Scientist: This site on 5-formyltetrahydrofolate cyclo-ligase from Eubacteriales mixes nonpolar side chains with exposed backbone and charges of both signs. A binder has to cover the greasy parts without stranding polar groups away from water. The starting point is a 64-residue minibinder that presents two helices to the site.

The target sequence is: MDSAKAALRRVMKARIAALDAAYDKAAGEGIVRRLTAHPAWAAADSVFCYVGRRGEIDTRPLLRAALEEGKTLAVPLCMGPGMMQARAVRSLEELAPAGPYGIPEPPAGAPEVPPQRLALCVLPCLAAAPDGTRLGYGGGYYDRFLPLACNAVKIALCRAVLLEPVLPRECHDVRADFVLTEGALYACKGGG

The starting binder is: QSALEQAIASISRMIREALRRLAEHDDDDDDDDDAGSYLSWEDIRALAEVRRQLFEEERRRRAQ

Computed backbone of the complex, before any changes:
């Protein structure tokens, strides 16, 4: 099972690297537009959202929208292998590149947002299925974090061409409540 | 689990289920909706506001 997921991750990373640039840009913009227009976004007074890195959807417009609308914006801060916290930021200028990949992170002194106070968690993935299964990067960060965000709606962002009808899952994998593509929103059973 | 925590969890479930029902209805089909079976956008906003107030009350109690 673990080797099958590892092989699938390699395949999906190759597909992502091969995406047409015009499509990738348009799909990311479409996803952002759909999310910010959705009632789940409007109802959220606090949002936990990843900062998209190379090969991911550009989430900076979402981060900016959250701040402009007066929501509490939390972003991930890595605390160790597979361990992260939600840390509040007041502006995108507070994010600084960290580590060898230059992933923007909040400053170490940024206040923690208790996970149970999050209203919306926006999730990255390499691939997703309409049932809420996500293929992540393999570090287990979200599977450990999301059970703590027990009051949040969990929405995975996935470009439509990376949506798979079925993905392998283990009993410990946390499903999203919704999967959002530039073309549709999928309501998922058993999200949690 | 305190009564305050239970209330927050209950409202969170209501919001999540209301959002699922909206997604399942496909917004482009206005003529055969079972409108009596789901909460409106305004109802979801109201529930979210009540939950925000409960979170502030929880924060206040933890600070004492």
């Amino acid at each position: 099972m673990d080797s099958a997921k590892a092989a699938l991750r390699r395949v999906m990373k190759a597909r992502i690297a091969a995406l047409d640039a015009a499509y990738d840009k348009a799909a990311g913009e479409g996803i952002v537009r759909r999310l910010t227009a959705h009632p789940a976004w409007a109802a959220a007074d606090s949002v936990f959202c990843y900062v998209g890195r190379r090969g991911e959807i550009d989430t900076r417009p979402l981060l900016r929208a959250a701040l402009e609308e007066g929501k509490t914006l939390a972003v991930p801060l890595c605390m160790g292998p597979g361990m992260m916290q939600a840390r509040a930021v007041r502006s995108l200028e507070e994010l600084a590149p960290a580590g060898p990949y230059g992933i923007p992170e909040p400053p170490a002194g940024a206040p923690e947002v208790p996970p149970q106070r999050l209203a919306l968690c926006v999730l990255p993935c390499l691939a997703a299925a309409p049932d809420g299964t996500r293929l992540g990067y393999g570090g287990g960060y979200y599977d450990r974090f999301l059970p703590l965000a027990c009051n949040a709606v969990k929405i995975a962002l996935c470009r439509a061409v990376l949506l798979e009808p079925v993905l392998p899952r283990e009993c410990h994998d946390v499903r999203a409540d919704f999967v959002l593509t530039e073309g549709a929103l999928y309501a998922c059973k058993g999200g949690g | 689990q305190s009564a305050l925590e239970q209330a927050i969890a209950s409202i969170s479930r209501m919001i999540r289920e209301a959002l699922r029902r909206l997604a399942e209805h496909d917004d482009d089909d206005d003529d055969d909706d079972d409108a009596g079976s789901y909460l409106s956008w305004e109802d979801i906003r109201a529930l979210a506001e009540v939950r925000r107030q409960l979170f502030e009350e929880e924060r206040r109690r933890r600070a004492q």

Colleague: Every structure and outcome here is a computed prediction, with no binding measurement behind it. Each variant is compared with the parent sequence, meaning the best binder so far.

Scientist: Does S37D disrupt the binder's association with the target?

Colleague: No, predicted association is unaffected. The position lies in a binder loop, where neither serine nor aspartate makes lasting contact with the target. The parent sequence keeps S37.

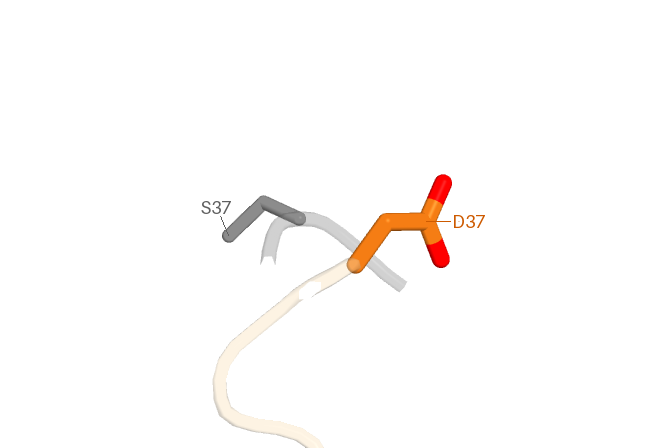
S37D is shown with the old side chain gray and the new one orange; target residues, blue in close-ups, are too distant to appear here. The close-ups each come from a single predicted structure, whose polar contacts are dashed; some don't hold up in repeat predictions, and the text doesn't count them.

Scientist: Summarise what R59E does to binding.

Colleague: Enhanced binding is predicted. R59, on the binder's second helix, puts a positive charge near the target's positive R117. Glutamate forms no persistent contact in this variant, so the gain probably comes from relieving repulsion. R59E joins the parent sequence.

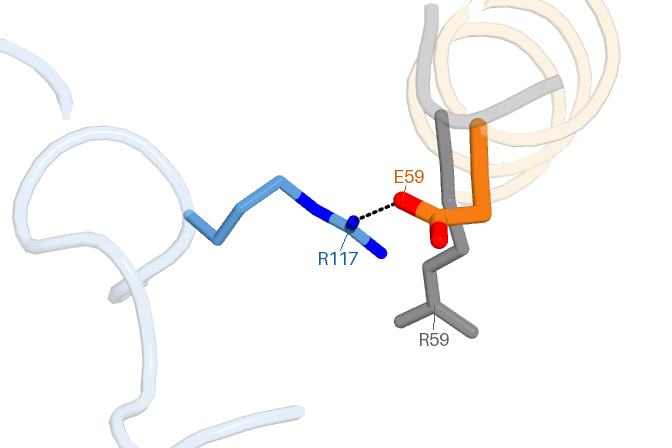
R59E is shown beside target R117.

Scientist: True or false: A48G would outperform the parent sequence.

Colleague: True, it is expected to bind better. A48, on the binder's second helix, rests against target A43, which glycine only grazes. Elsewhere, binder S12 gains a hydrogen bond to the backbone of target N151, and binder W41 and I44 gain contact with target A42 and P39, respectively. Glycine usually costs helix stability, but losing the methyl group may let the binder settle closer. A48G is carried forward.

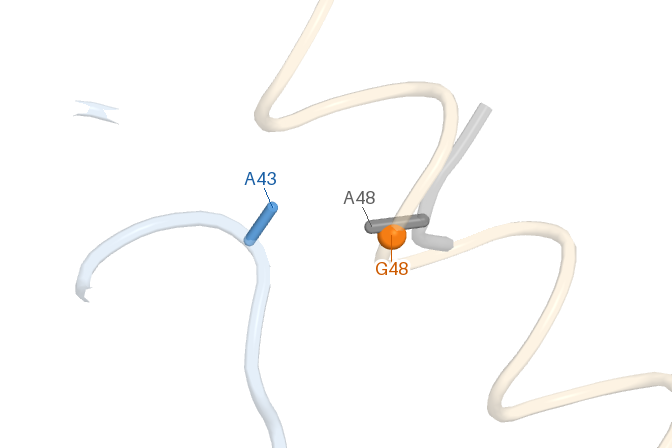
A48G is shown with target A43.

Scientist: So if I introduce E24R, does binding go down?

Colleague: No, it holds steady in the prediction. E24, on the binder's first helix, brushes target A187, while arginine finds no regular partner. A salt bridge appears between binder R20 and target D177 without evident benefit, and E24 stays.

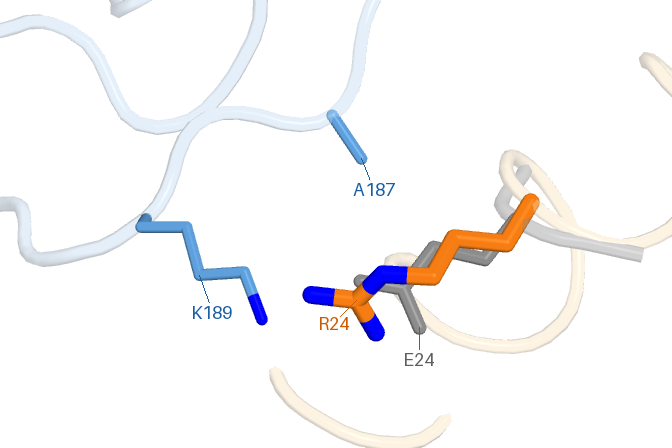
E24R is shown near target A187 and K189.

Scientist: After R52K/F55W, does the binder bind more or less avidly?

Colleague: More avidly, as modelled. Both second-helix positions keep their target partners: lysine lies against D45, and tryptophan against Q116 and R117. Lysine preserves a positive charge beside the acid, and the larger ring may cover those long side chains better. Still, the contacts do not explain the gain, and neither substitution can take the credit alone. Both enter the parent sequence.

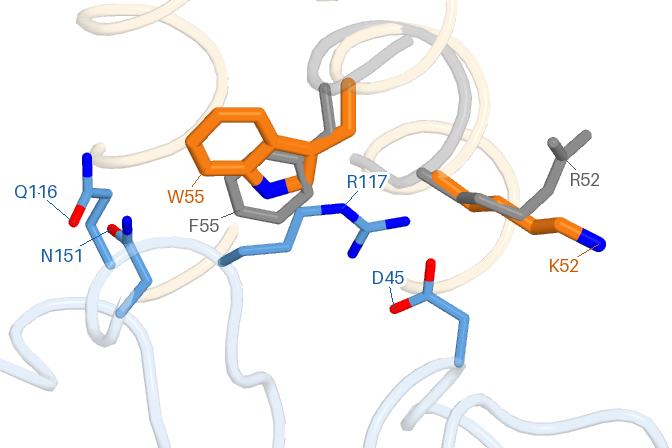
R52K/F55W is shown with target D45, Q116, R117 and N151.

Scientist: Suppose someone swaps E24R into this updated parent sequence. Would that be an upgrade?

Colleague: No, the prediction is more of a wash. The light touch on target A187 gives way to a positive charge near target K189, while binder R20 gains contact with target F178. These effects may be small or may cancel. The substitution is left out.

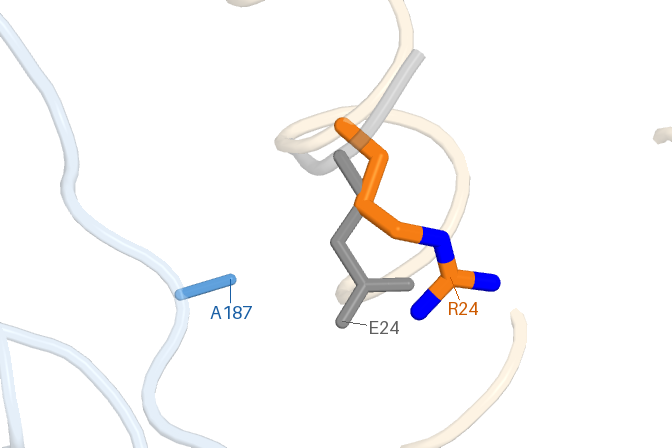
E24R is shown with target A187.

Scientist: Does L22P/G48Y disrupt association?

Colleague: Yes, predicted association is severely disrupted. In the binder's first helix, proline loses the faint contact of L22 with target P39; in the second, tyrosine presses on target A43. Binder S12 loses its hydrogen bond to the backbone of target N151, binder R16 its salt bridge to target D177, and binder I44 its contact with target P39. New contacts through binder R16 and R20 do not make up for it.

Proline may distort the helix, and tyrosine may wedge the surfaces apart, but their effects cannot be separated here. Neither is kept.

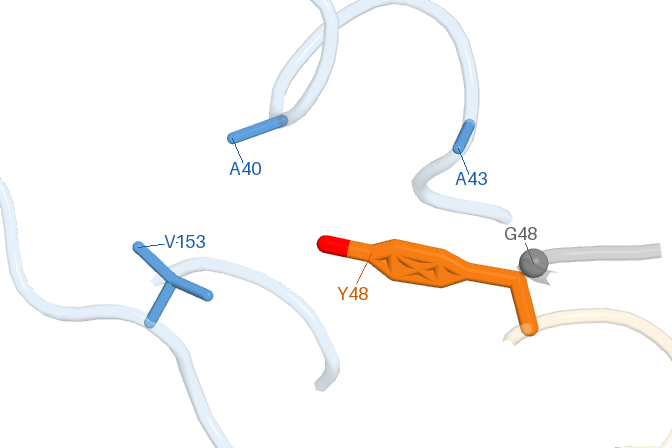
G48Y is shown with target A40, A43 and V153.

Scientist: Summarise the binding consequence of W55E.

Colleague: Greatly reduced binding, by computation. Binder W55 lies across target Q116 and R117, whereas the glutamate variant cannot be placed reliably on the target. An acid near arginine sounds attractive, but this spot seems to need a broad face such as phenylalanine or tryptophan offers. W55 remains.

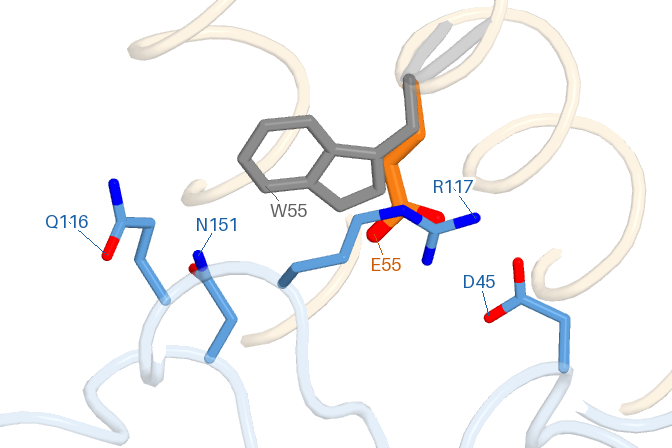
W55E is laid onto the parent sequence's pose, beside target D45, Q116, R117 and N151.

Scientist: True or false: L19A/R45V would beat the parent sequence.

Colleague: False, it is predicted to underperform. L19, on the binder's first helix, fills a nonpolar patch formed by target P39, A40, V153 and F178. Alanine reaches only F178. On the second helix, valine keeps the contact that R45 makes with target A42. Binder A23 gains contact with target L185, but binder S12 loses a hydrogen bond to target N151. The emptied patch is a plausible cause, though this pair alone cannot establish that. Both are set aside.

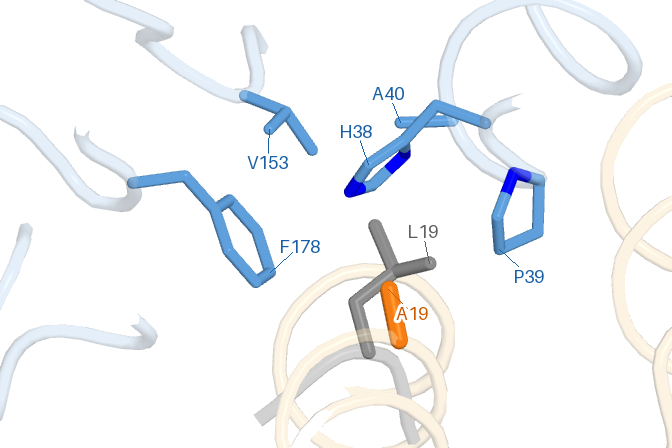
L19A is shown with target H38, P39, A40, V153 and F178.

Scientist: If I introduce R16N, does binding drop?

Colleague: No, modelled binding holds steady. From the binder's first helix, R16 forms a salt bridge with target D177 and a hydrogen bond to the backbone of target A152, but also sits near the target's positive K154. Asparagine simply hydrogen-bonds to D177, while binder R20 takes up the salt bridge and leans on target F178. That handover, with less repulsion, may balance the losses. The parent sequence keeps R16.

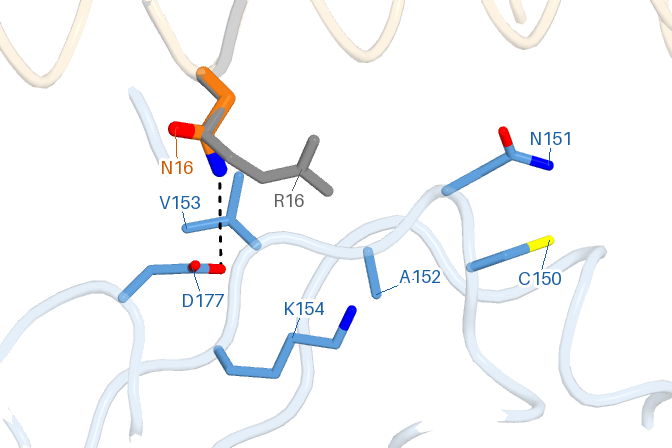
R16N is shown with target residues including A152, K154 and D177.

Scientist: After L19A/A23T, is binding more or less avid?

Colleague: Apparently neither; computed binding looks unchanged. Alanine again retains only target F178 from the leucine's patch, and binder S12 again loses a hydrogen bond to target N151. A turn along the first helix, however, threonine sits firmly against target L185 and A187, which A23 only skims, and binder I15 meets target A43. This added packing may compensate for the missing leucine. With no net gain, the pair is not adopted.

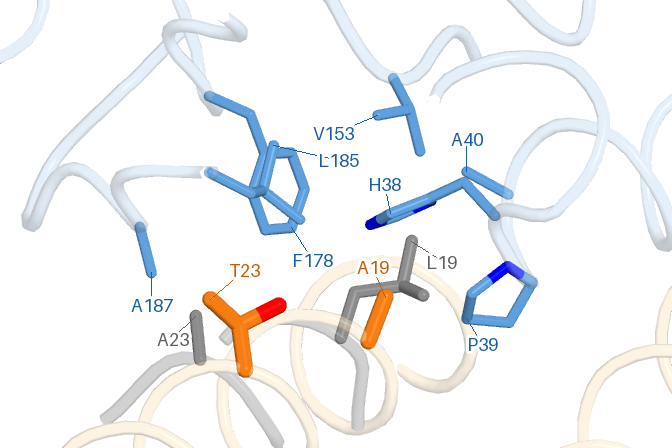
L19A/A23T is shown with target residues including P39, V153, F178, L185 and A187.

Scientist: Suppose R45V goes in alone. Is that an upgrade?

Colleague: No, it is expected to be a wash. Arginine and valine both contact target A42, so the charge seems dispensable. This points to L19A as the likely source of the loss in L19A/R45V. The parent sequence is unchanged.

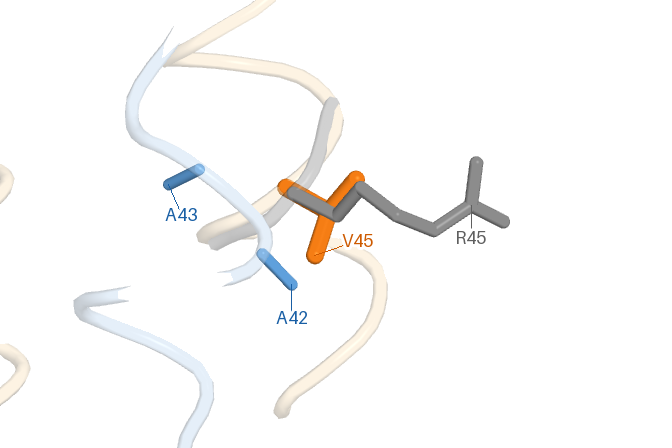
R45V is shown beside target A42 and A43.

Scientist: Does R51E disrupt association with the target?

Colleague: Yes, a major disruption is predicted. R51, on the binder's second helix, hydrogen-bonds to the target backbone at A43 and N151 and rests on target A119. With glutamate, no trustworthy bound arrangement emerges. Arginine can donate hydrogen bonds to backbone carbonyls, while the shorter, negative glutamate cannot, which probably explains the loss. R51 stays.

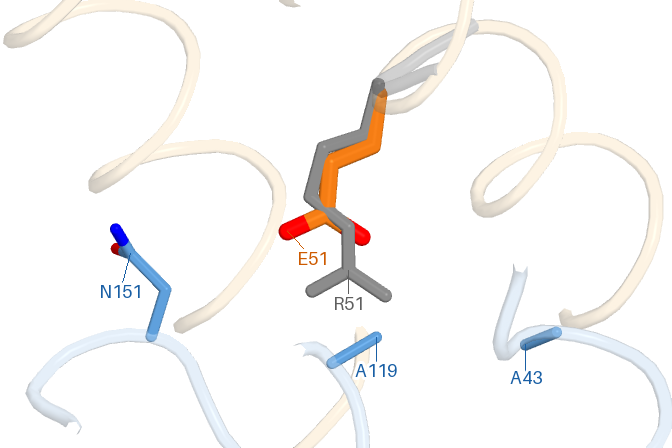
R51E is laid onto the parent sequence's pose, with target A43, A119 and N151.

Scientist: Sum up the effect of L19N on binding.

Colleague: Sharply reduced predicted binding. Leucine covers target P39, A40, V153 and F178, while asparagine leaves the binder's placement uncertain. Burying an amide in that nonpolar patch would cost it its hydrogen bonds to water, which may be why it fares worse than the variants with small but nonpolar alanine. L19 is retained.

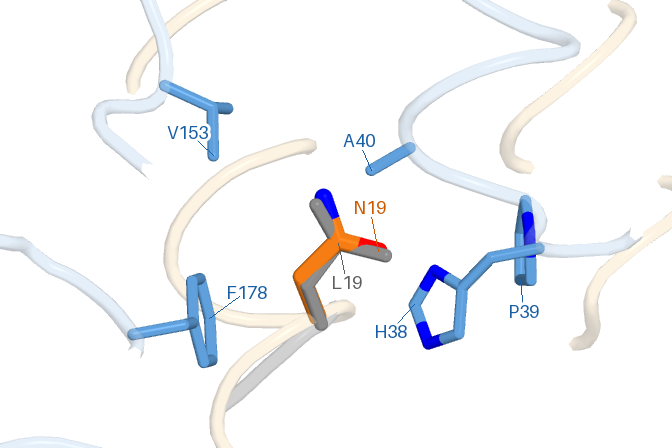
L19N is laid onto the parent sequence's pose, among target H38, P39, A40, V153 and F178.

Scientist: True or false: R20Q would outperform the parent sequence.

Colleague: False, the two are predicted to tie. R20, on the binder's first helix, hydrogen-bonds to the backbone of target C188. Glutamine makes only glancing contact with target F178, A187 and C188, so that bond appears to contribute little. R20 is kept.

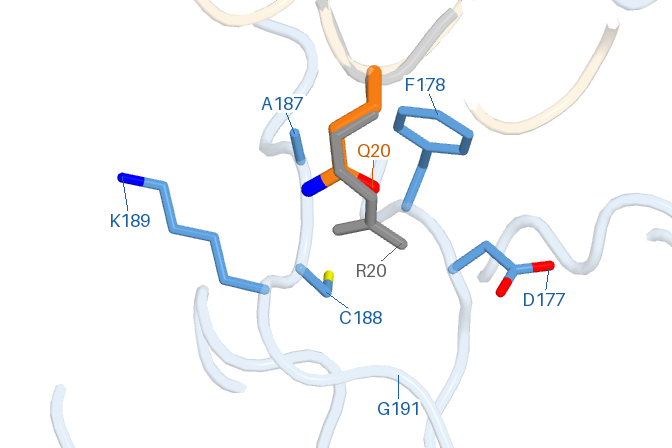
R20Q is shown with target residues including D177, F178, A187 and C188.

Scientist: Which design comes out best overall?

Colleague: The one carrying A48G/R52K/F55W/R59E, which is predicted to bind far better than the start. Its interface is modelled with confidence, and binder E59 now forms a salt bridge with target R117.

Its sequence is: QSALEQAIASISRMIREALRRLAEHDDDDDDDDDAGSYLSWEDIRALGEVRKQLWEEEERRRAQ

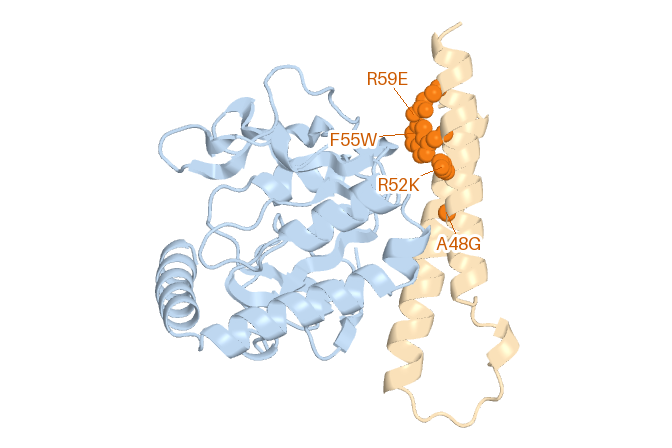
The whole final complex is shown with the target pale blue, the binder pale orange and A48G/R52K/F55W/R59E as orange spheres.

Scientist: So what does this target want from a binder?

Colleague: The predictions favor three anchors on the binder: a sizeable nonpolar side chain at 19 for target P39, A40, V153 and F178; a long hydrogen-bond donor, arginine, at 51 for the target backbone at A43 and N151; and an aromatic face at 55 for target Q116 and R117. Tryptophan at 55 does best, in company with lysine at 52. They also favor glycine at binder position 48, and glutamate over arginine at 59, near target R117.

Binder positions 16, 20, 24, 37 and 45 tolerate the substitutions tried. The things to avoid are a polar residue at 19, shrinking it without added packing nearby, an acid at 51 or 55, and proline at 22 combined with a bulky ring at 48.